The binder covers a largely helical patch on an acylphosphatase from Methanomicrobiales, where aromatic and other nonpolar side chains lie among charged ones. The binder is a 70-residue minibinder that meets this surface mainly with its first and fourth helices.

Target sequence: MQVSPDTSQNAGFSRNNATITLKIEISGHVQNIGFRACARKIAVHLGVTGEVMNLAGGAVLITARGEAFVLEKFISMLYGCPRAVIRGIATKEVDTGDFSDFMVRRGLFSK

Starting binder: MLSEEEREEILAVLHFIKRNFGGFDEEIDRAAERAIRNGLSAKEFAIRIARRFFRDNPRAIEFLRRFFAV

The predicted pose of the binder on its target:
């Protein structure tokens, strides 16, 4: 019913405000440079909820919830984060994620 | 000349285009560098890209319009 991009453009002229949750895996030089704080700043600005964490192996994983178009803008703004070199971004829609804010996660994965 | 926030938004527009429409990497990269150097706003950059590469693509034009509305 809603218009949503399937890696191609599909502009919605009616309501395209469905809230979805994406897992976003970001590869490149993205750890230990302030990237997670930058992602949180962007998320707060856009009203995106979720979390961001470093993965073993050097990638960053974001779980982000918002309207589909807002999430696309969120992803695009990550490229502006200082010092980051993004080699690739993979996204997958998931069923779950009920977040009240956007948090940087640590401890369980950064040990 | 440009604030860091405006530079960041130009880069956001650049990558929004490349993720959703593809195929113009070097041309659009150079246009973004020129826009930053010449002090264009992100909106003016988007208008120039729409006119040059997406003149006959109403979906791309609407996507770019929505980018600034969110």
């Amino acid at each position: 019913m809603q218009v949503s991009p399937d890696t191609s453009q599909n502009a919605g002229f009616s309501r395209n405000n469905a809230t979805i949750t994406l897992k976003i895996e970001i590869s490149g030089h993205v750890q230990n440079i302030g990237f997670r704080a930058c992602a949180r700043k962007i998320a707060v600005h856009l009203g995106v909820t979720g979390e961001v964490m470093n993965l073993a192996g050097g990638a960053v994983l974001i779980t982000a919830r918002g309207e589909a178009f807002v999430l696309e803008k969120f992803i695009s703004m990550l490229y502006g984060c200082p010092r980051a070199v993004i080699r690739g971004i993979a996204t997958k829609e998931v069923d779950t994620g009920d977040f009240s804010d956007f948090m940087v996660r640590r401890g369980l994965f950064s040990k | 000349m440009l604030s860091e926030e405006e530079r960041e938004e130009i880069l956001a527009v650049l990558h929004f285009i490349k993720r959703n429409f593809g195929g113009f990497d070097e041309e659009i990269d150079r246009a973004a560098e020129r826009a930053i150097r010449n002090g264009l706003s992100a909106k003016e950059f988007a208008i120039r890209i729409a006119r040059r590469f997406f003149r006959d693509n109403p979906r791309a034009i609407e996507f770019l319009r929505r980018f600034f509305a969110v």

The patch centres on target residues Phe69 to Gly80. All structures and binding outcomes here are computed predictions, with nothing measured. Each step edits the running best, initially the starting binder, and is compared with it.

Q: Is A12Q predicted to give a stronger binder, a weaker binder, or no change?

A: A much weaker binder. Ala12, on the binder's first helix, rests against target Met77. Glutamine is longer and polar and may fit poorly there, but the variant has no reliable pose to inspect.

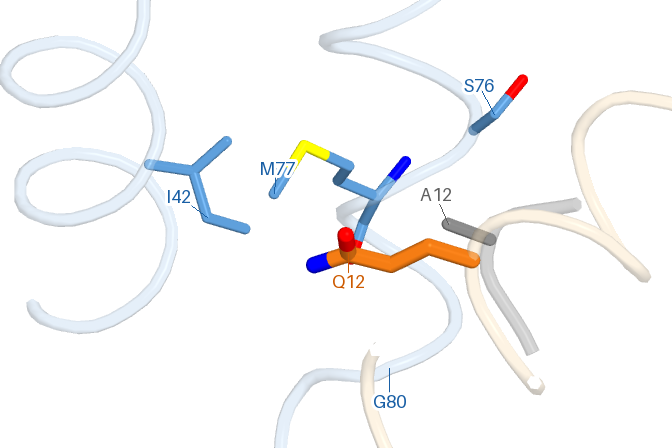
A12Q near target Ser76, Met77 and Gly80, with the old side chain gray, the new one orange and target residues blue. Throughout, dashed lines are the polar contacts of just the one model drawn; only those that persist from model to model count as bonds in the text.

Q: Does E8K/F16S compromise predicted binding?

A: Yes, severely. On the first helix, Glu8 touches target Gly80, while Phe16 lies across target Phe69, Glu72 and Ser76. The edits reverse a charge and remove an aromatic ring. No convincing complex forms, and the damage cannot be assigned to either edit alone.

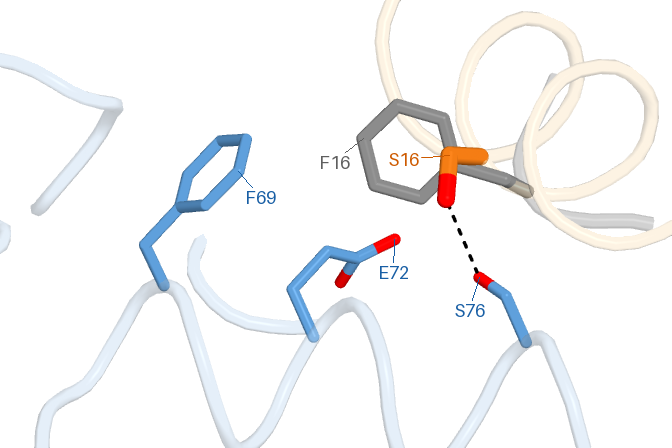
F16S with target Phe69, Glu72 and Ser76.

Q: Is the N20L variant expected to bind less or more avidly than the running best?

A: Far less avidly. Asn20, on the first helix, hydrogen-bonds to target Glu72. Leucine is similar in size, but its side chain cannot make that bond, which may be why the variant finds no settled position.

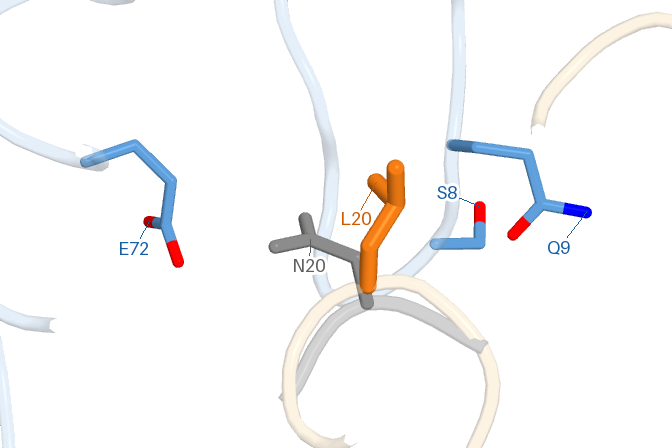
N20L near target Ser8, Gln9 and Glu72.

Q: How does F16Y/F63M stack up against the running best on predicted binding?

A: Behind it. Tyr16 keeps the contacts of Phe16. On the fourth helix, Phe63 lies against target Pro5 and Phe69, whereas Met63 only grazes Phe69, and the binder shifts. Thinner packing may be the cost, though the hydroxyl added at position 16 could also contribute.

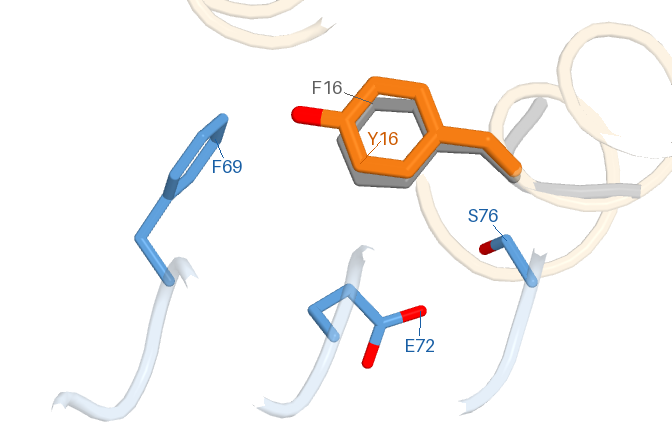
F16Y with target Phe69, Glu72 and Ser76.

Q: I'm deciding whether to order R66Y. Is it predicted to bind better or worse?

A: Much worse. Arg66, on the fourth helix, leans on target Phe69. A flexible, positively charged side chain may suit that ring better than a stiff aromatic one does, but the variant's placement is too uncertain to tell.

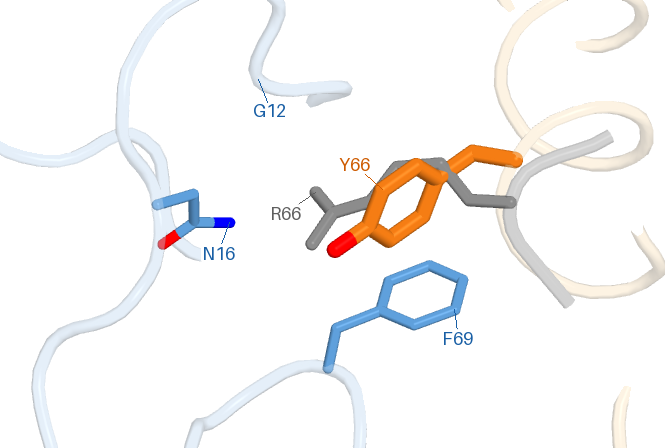
R66Y near target Gly12, Asn16 and Phe69.

Q: Would the predictions prefer A12V over the running best for engaging the target?

A: No, the running best is far ahead. Valine keeps binder position 12 nonpolar, yet no dependable pose emerges. Its branched side chain may crowd target Met77, and it is less suited to a helix than alanine.

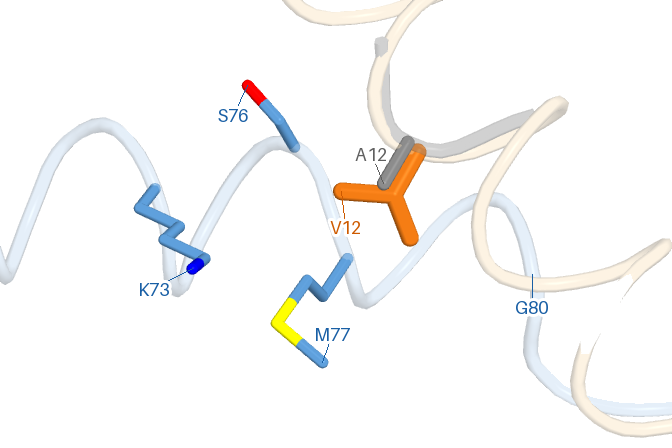
A12V near target Lys73, Ser76, Met77 and Gly80.

Q: Where does the prediction put R19F: stronger, weaker, or unchanged?

A: Far weaker. Arg19, on the first helix, forms a salt bridge with target Glu72 and packs against target Ile75. Phenylalanine could offer nonpolar contact but no charge, so the lost salt bridge is a plausible reason that docking becomes uncertain.

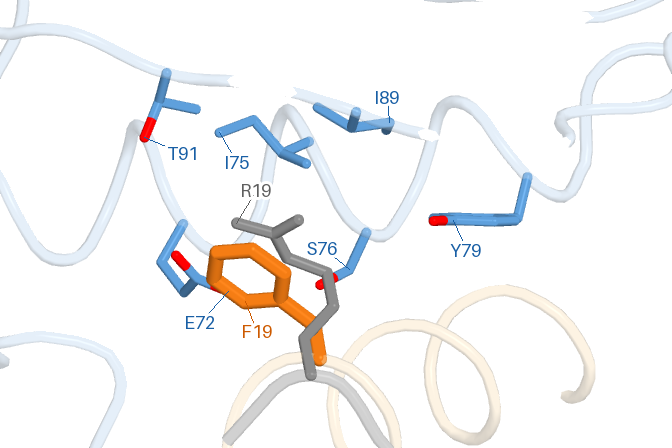
R19F near target Glu72, Ile75, Tyr79 and Ile89.

Q: Tell me if A12T compromises modelled binding.

A: Yes, badly, and it leaves no trustworthy pose. Threonine branches like valine but carries a hydroxyl. Since both fare poorly in place of alanine beside target Met77, shape seems a likelier problem than polarity.

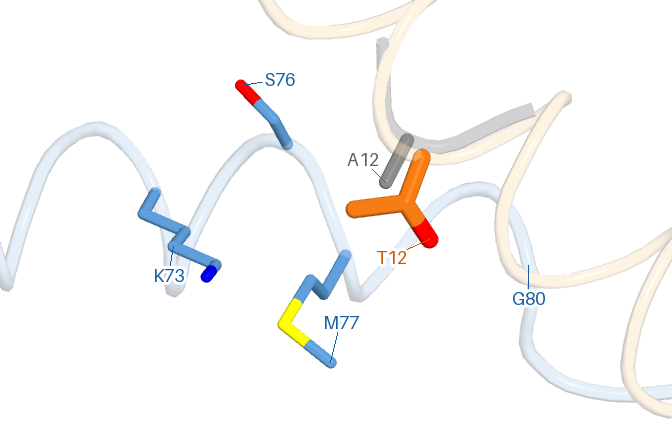
A12T near target Lys73, Ser76, Met77 and Gly80.

Q: Should A12G bind less or more avidly, according to the prediction?

A: Much less avidly, with no clear placement on the target. Glycine removes the methyl group that meets target Met77 and can loosen a helix. In this binder, making position 12 smaller is no more helpful than enlarging it.

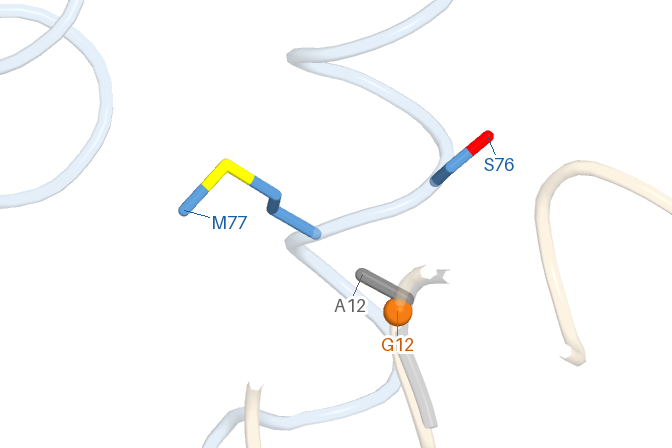
A12G near target Ser76 and Met77.

Q: How does F67L compare with the running best on computed binding?

A: Far behind it. Phe67, on the fourth helix, packs against target Lys73 and also makes a backbone hydrogen bond with it. Leucine has the same backbone, so the lack of a credible complex may reflect the loss of the broad ring.

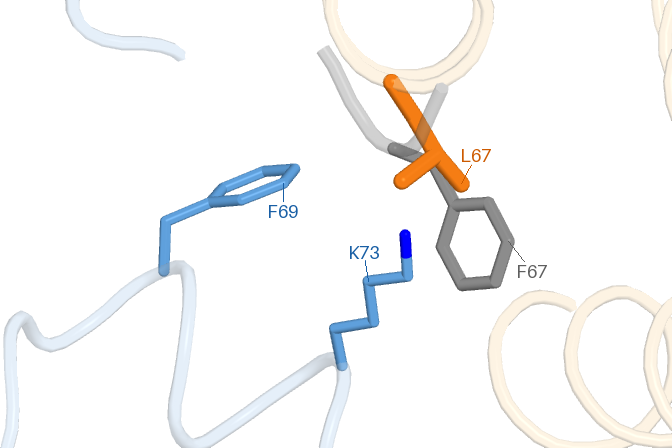
F67L near target Phe69 and Lys73.

Q: Before I order F67W, is it expected to bind better or worse?

A: Better; predicted binding improves. Trp67 keeps the hydrogen bond and packing with target Lys73 and also reaches target Ser76 and Met77. The binder shifts, and its Leu11 leaves target Gly80, but the larger ring's coverage appears to outweigh that loss. F67W is carried forward.

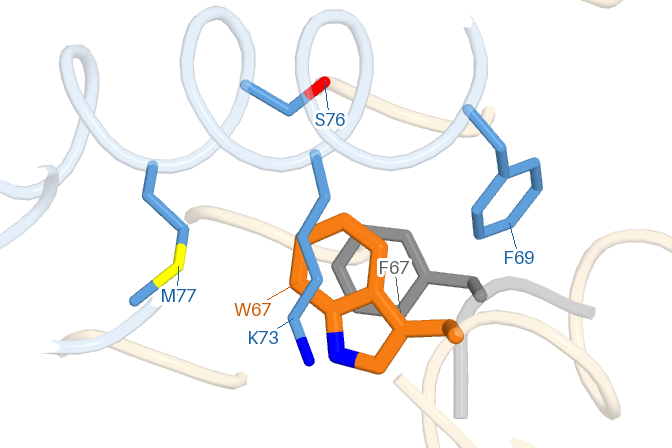
F67W with target Phe69, Lys73, Ser76 and Met77.

Q: Would H15V/W67D be preferred for engaging the target, as modelled?

A: No, the running best is strongly preferred, and the variant has no reliable pose. Valine replaces the first-helix His15, which lies against target Tyr79, while a small, charged aspartate replaces Trp67. Losing either ring could hurt, and this step cannot separate them.

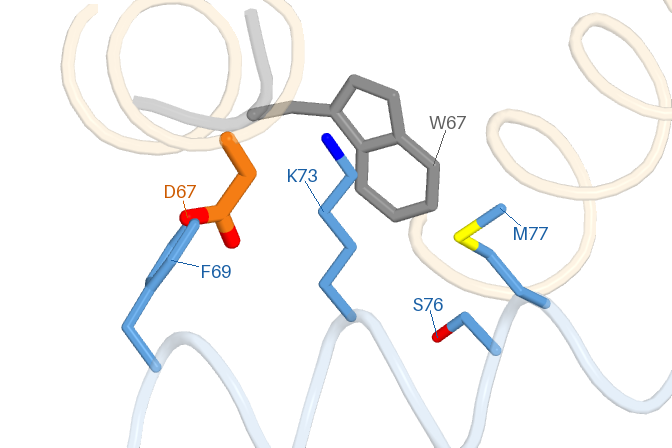
W67D near target Phe69, Lys73, Ser76 and Met77.

Q: Sort N20K by predicted binding: stronger, weaker, or no change.

A: Weaker. Lys20 touches target Phe13 and Glu72 but loses asparagine's hydrogen bond to Glu72. The binder's Arg19 leaves target Ile75, although its Leu11 regains target Gly80. Together with N20L, this suggests that a well-placed hydrogen bond matters more here than an opposite charge.

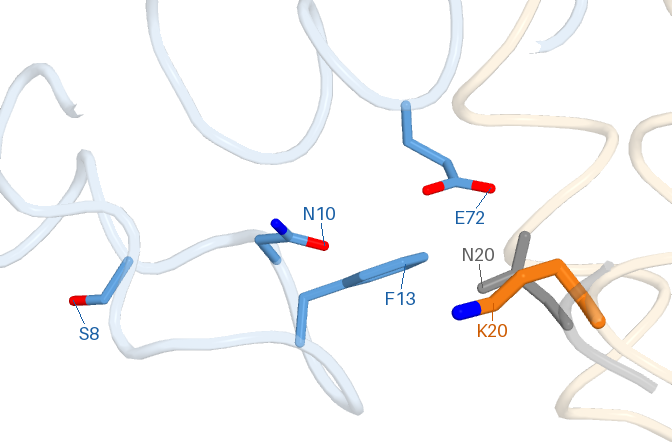
N20K with target Ser8, Asn10, Phe13 and Glu72.

Q: Is R66W expected to compromise binding?

A: Yes, greatly, and the variant's position is unresolved. Like tyrosine, tryptophan is a poor substitute for the binder's arginine against target Phe69. Both remove a positive charge and add a rigid ring, and either change might be responsible.

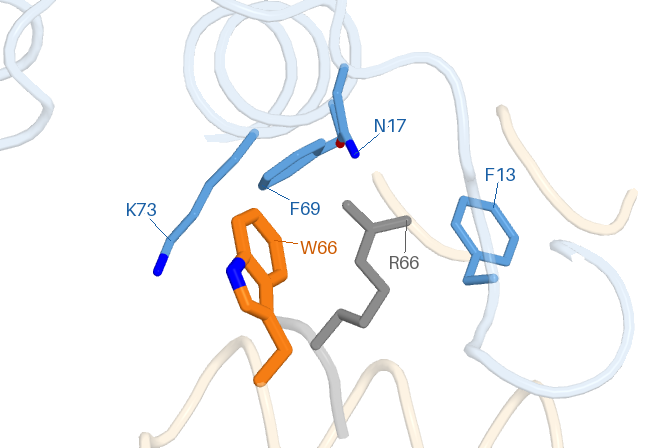
R66W near target Phe13, Asn17, Phe69 and Lys73.

Q: Is L11I modelled to bind less or more avidly than the running best?

A: More avidly. Leu11, on the first helix, has no steady target contact in the running best. Ile11 packs against target Tyr79 and Gly80, and the binder's Glu8 also gains contact with Gly80. Branching nearer the backbone seems to fit the shallow surface by this glycine. L11I joins F67W in the running best.

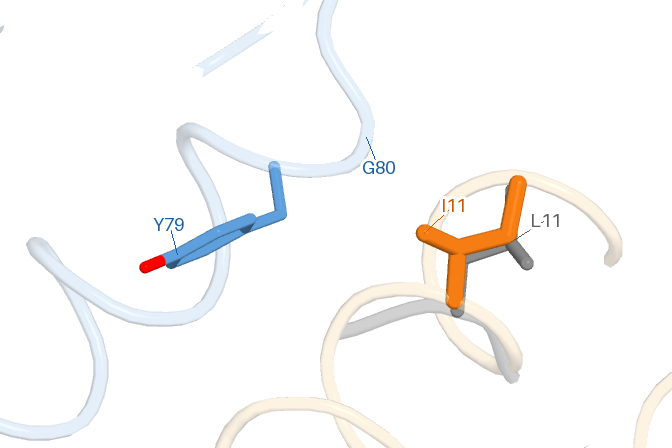
L11I with target Tyr79 and Gly80.

Q: How does I10V stack up on predicted binding?

A: Roughly level. Neither isoleucine nor valine at this first-helix position makes lasting contact with the target, so trimming the side chain probably leaves the interface alone. The running best keeps Ile10.

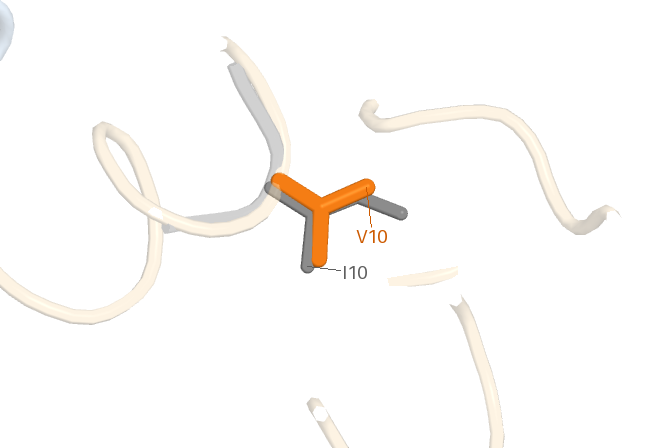
I10V, with no target residue close enough to be drawn.

Q: I'm considering ordering A12Q on the current running best. Is it predicted to bind better or worse?

A: Worse, though the drop is smaller than in the starting binder. Gln12 still touches target Met77, but the binder's Glu8 and Ile11 both lose target Gly80. The longer side chain may hold this part of the helix away from the surface.

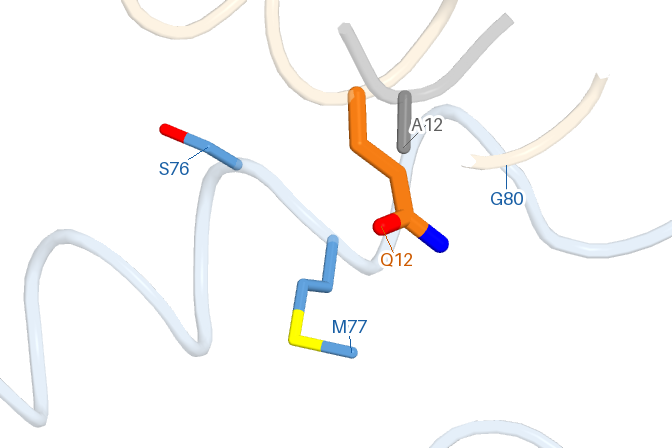
A12Q with target Ser76, Met77 and Gly80.

Q: Would A12G/F63E be preferred over the running best in the predictions?

A: Yes, it is predicted to bind better. Gly12 only brushes target Ser76 and Met77, while the binder's Glu9 gains contact with Met77. Glu63 packs against target Phe69 as Phe63 did, and the binder's Phe16 loses target Ser76.

These contacts do not clearly explain the gain. A12G alone does very poorly in the starting binder, so its effect may depend on Glu63 or the edits already adopted, or Glu63 may simply offset it. Neither edit can be credited separately, and both are carried forward.

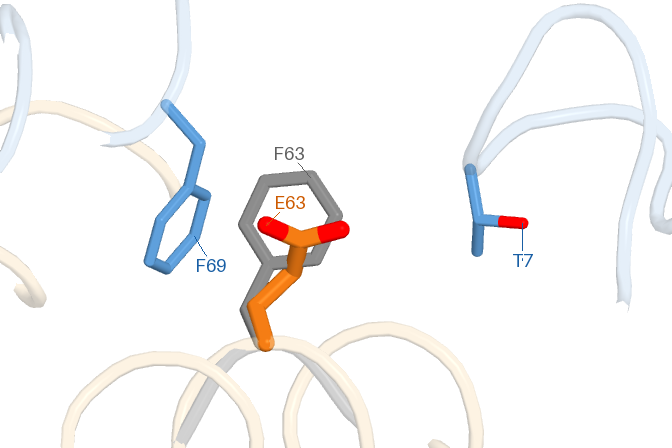
F63E with target Thr7 and Phe69.

Q: Which bin does E4P fall into for predicted binding: stronger, weaker, or no change?

A: Weaker, by a large margin. Glu4, early in the first helix, only skims target Pro82. Pro4 has no steady contact, and the binder shifts. So faint a contact hardly explains the drop; proline may instead alter the start of the helix.

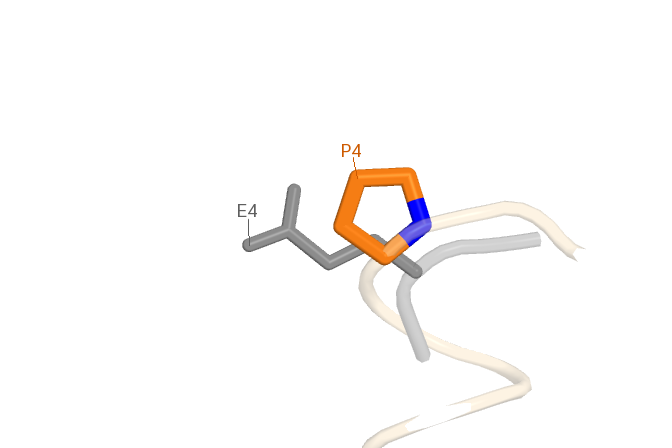
E4P, with no target residue close enough to be drawn.

The best design overall carries L11I/A12G/F63E/W67 in place of the starting Leu11, Ala12, Phe63 and Phe67. It is predicted to bind far better than the starting binder, and its interface is modelled with confidence.

Final binder: MLSEEEREEIIGVLHFIKRNFGGFDEEIDRAAERAIRNGLSAKEFAIRIARRFFRDNPRAIEELRRWFAV

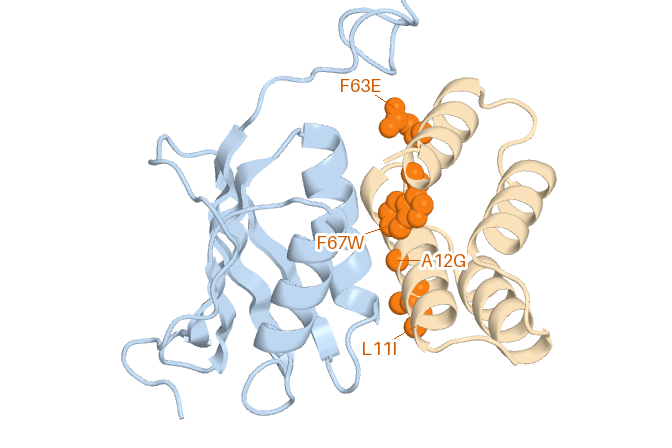
The whole final complex, with the target pale blue, the binder pale orange and side chains that differ from the start as orange spheres.

Q: What does this target want from a binder?

A: The predictions favor polar partners for target Glu72, namely a salt bridge from binder Arg19 and a hydrogen bond from binder Asn20. They favor tryptophan at binder position 67, spanning target Lys73, Ser76 and Met77, and isoleucine at 11, against target Tyr79 and Gly80. The binder's Phe16 and Arg66 cover target Phe69 and its His15 meets target Tyr79, although positions 15 and 16 are edited only alongside others.

Binder position 12 does best when small: alanine, or glycine in the setting of Ile11, Glu63 and Trp67. In that setting, position 63 need not be aromatic. The predictions disfavor glutamine, valine or threonine at 12, phenylalanine at 19, leucine or lysine at 20, large aromatics at 66, leucine at 67 and proline at 4.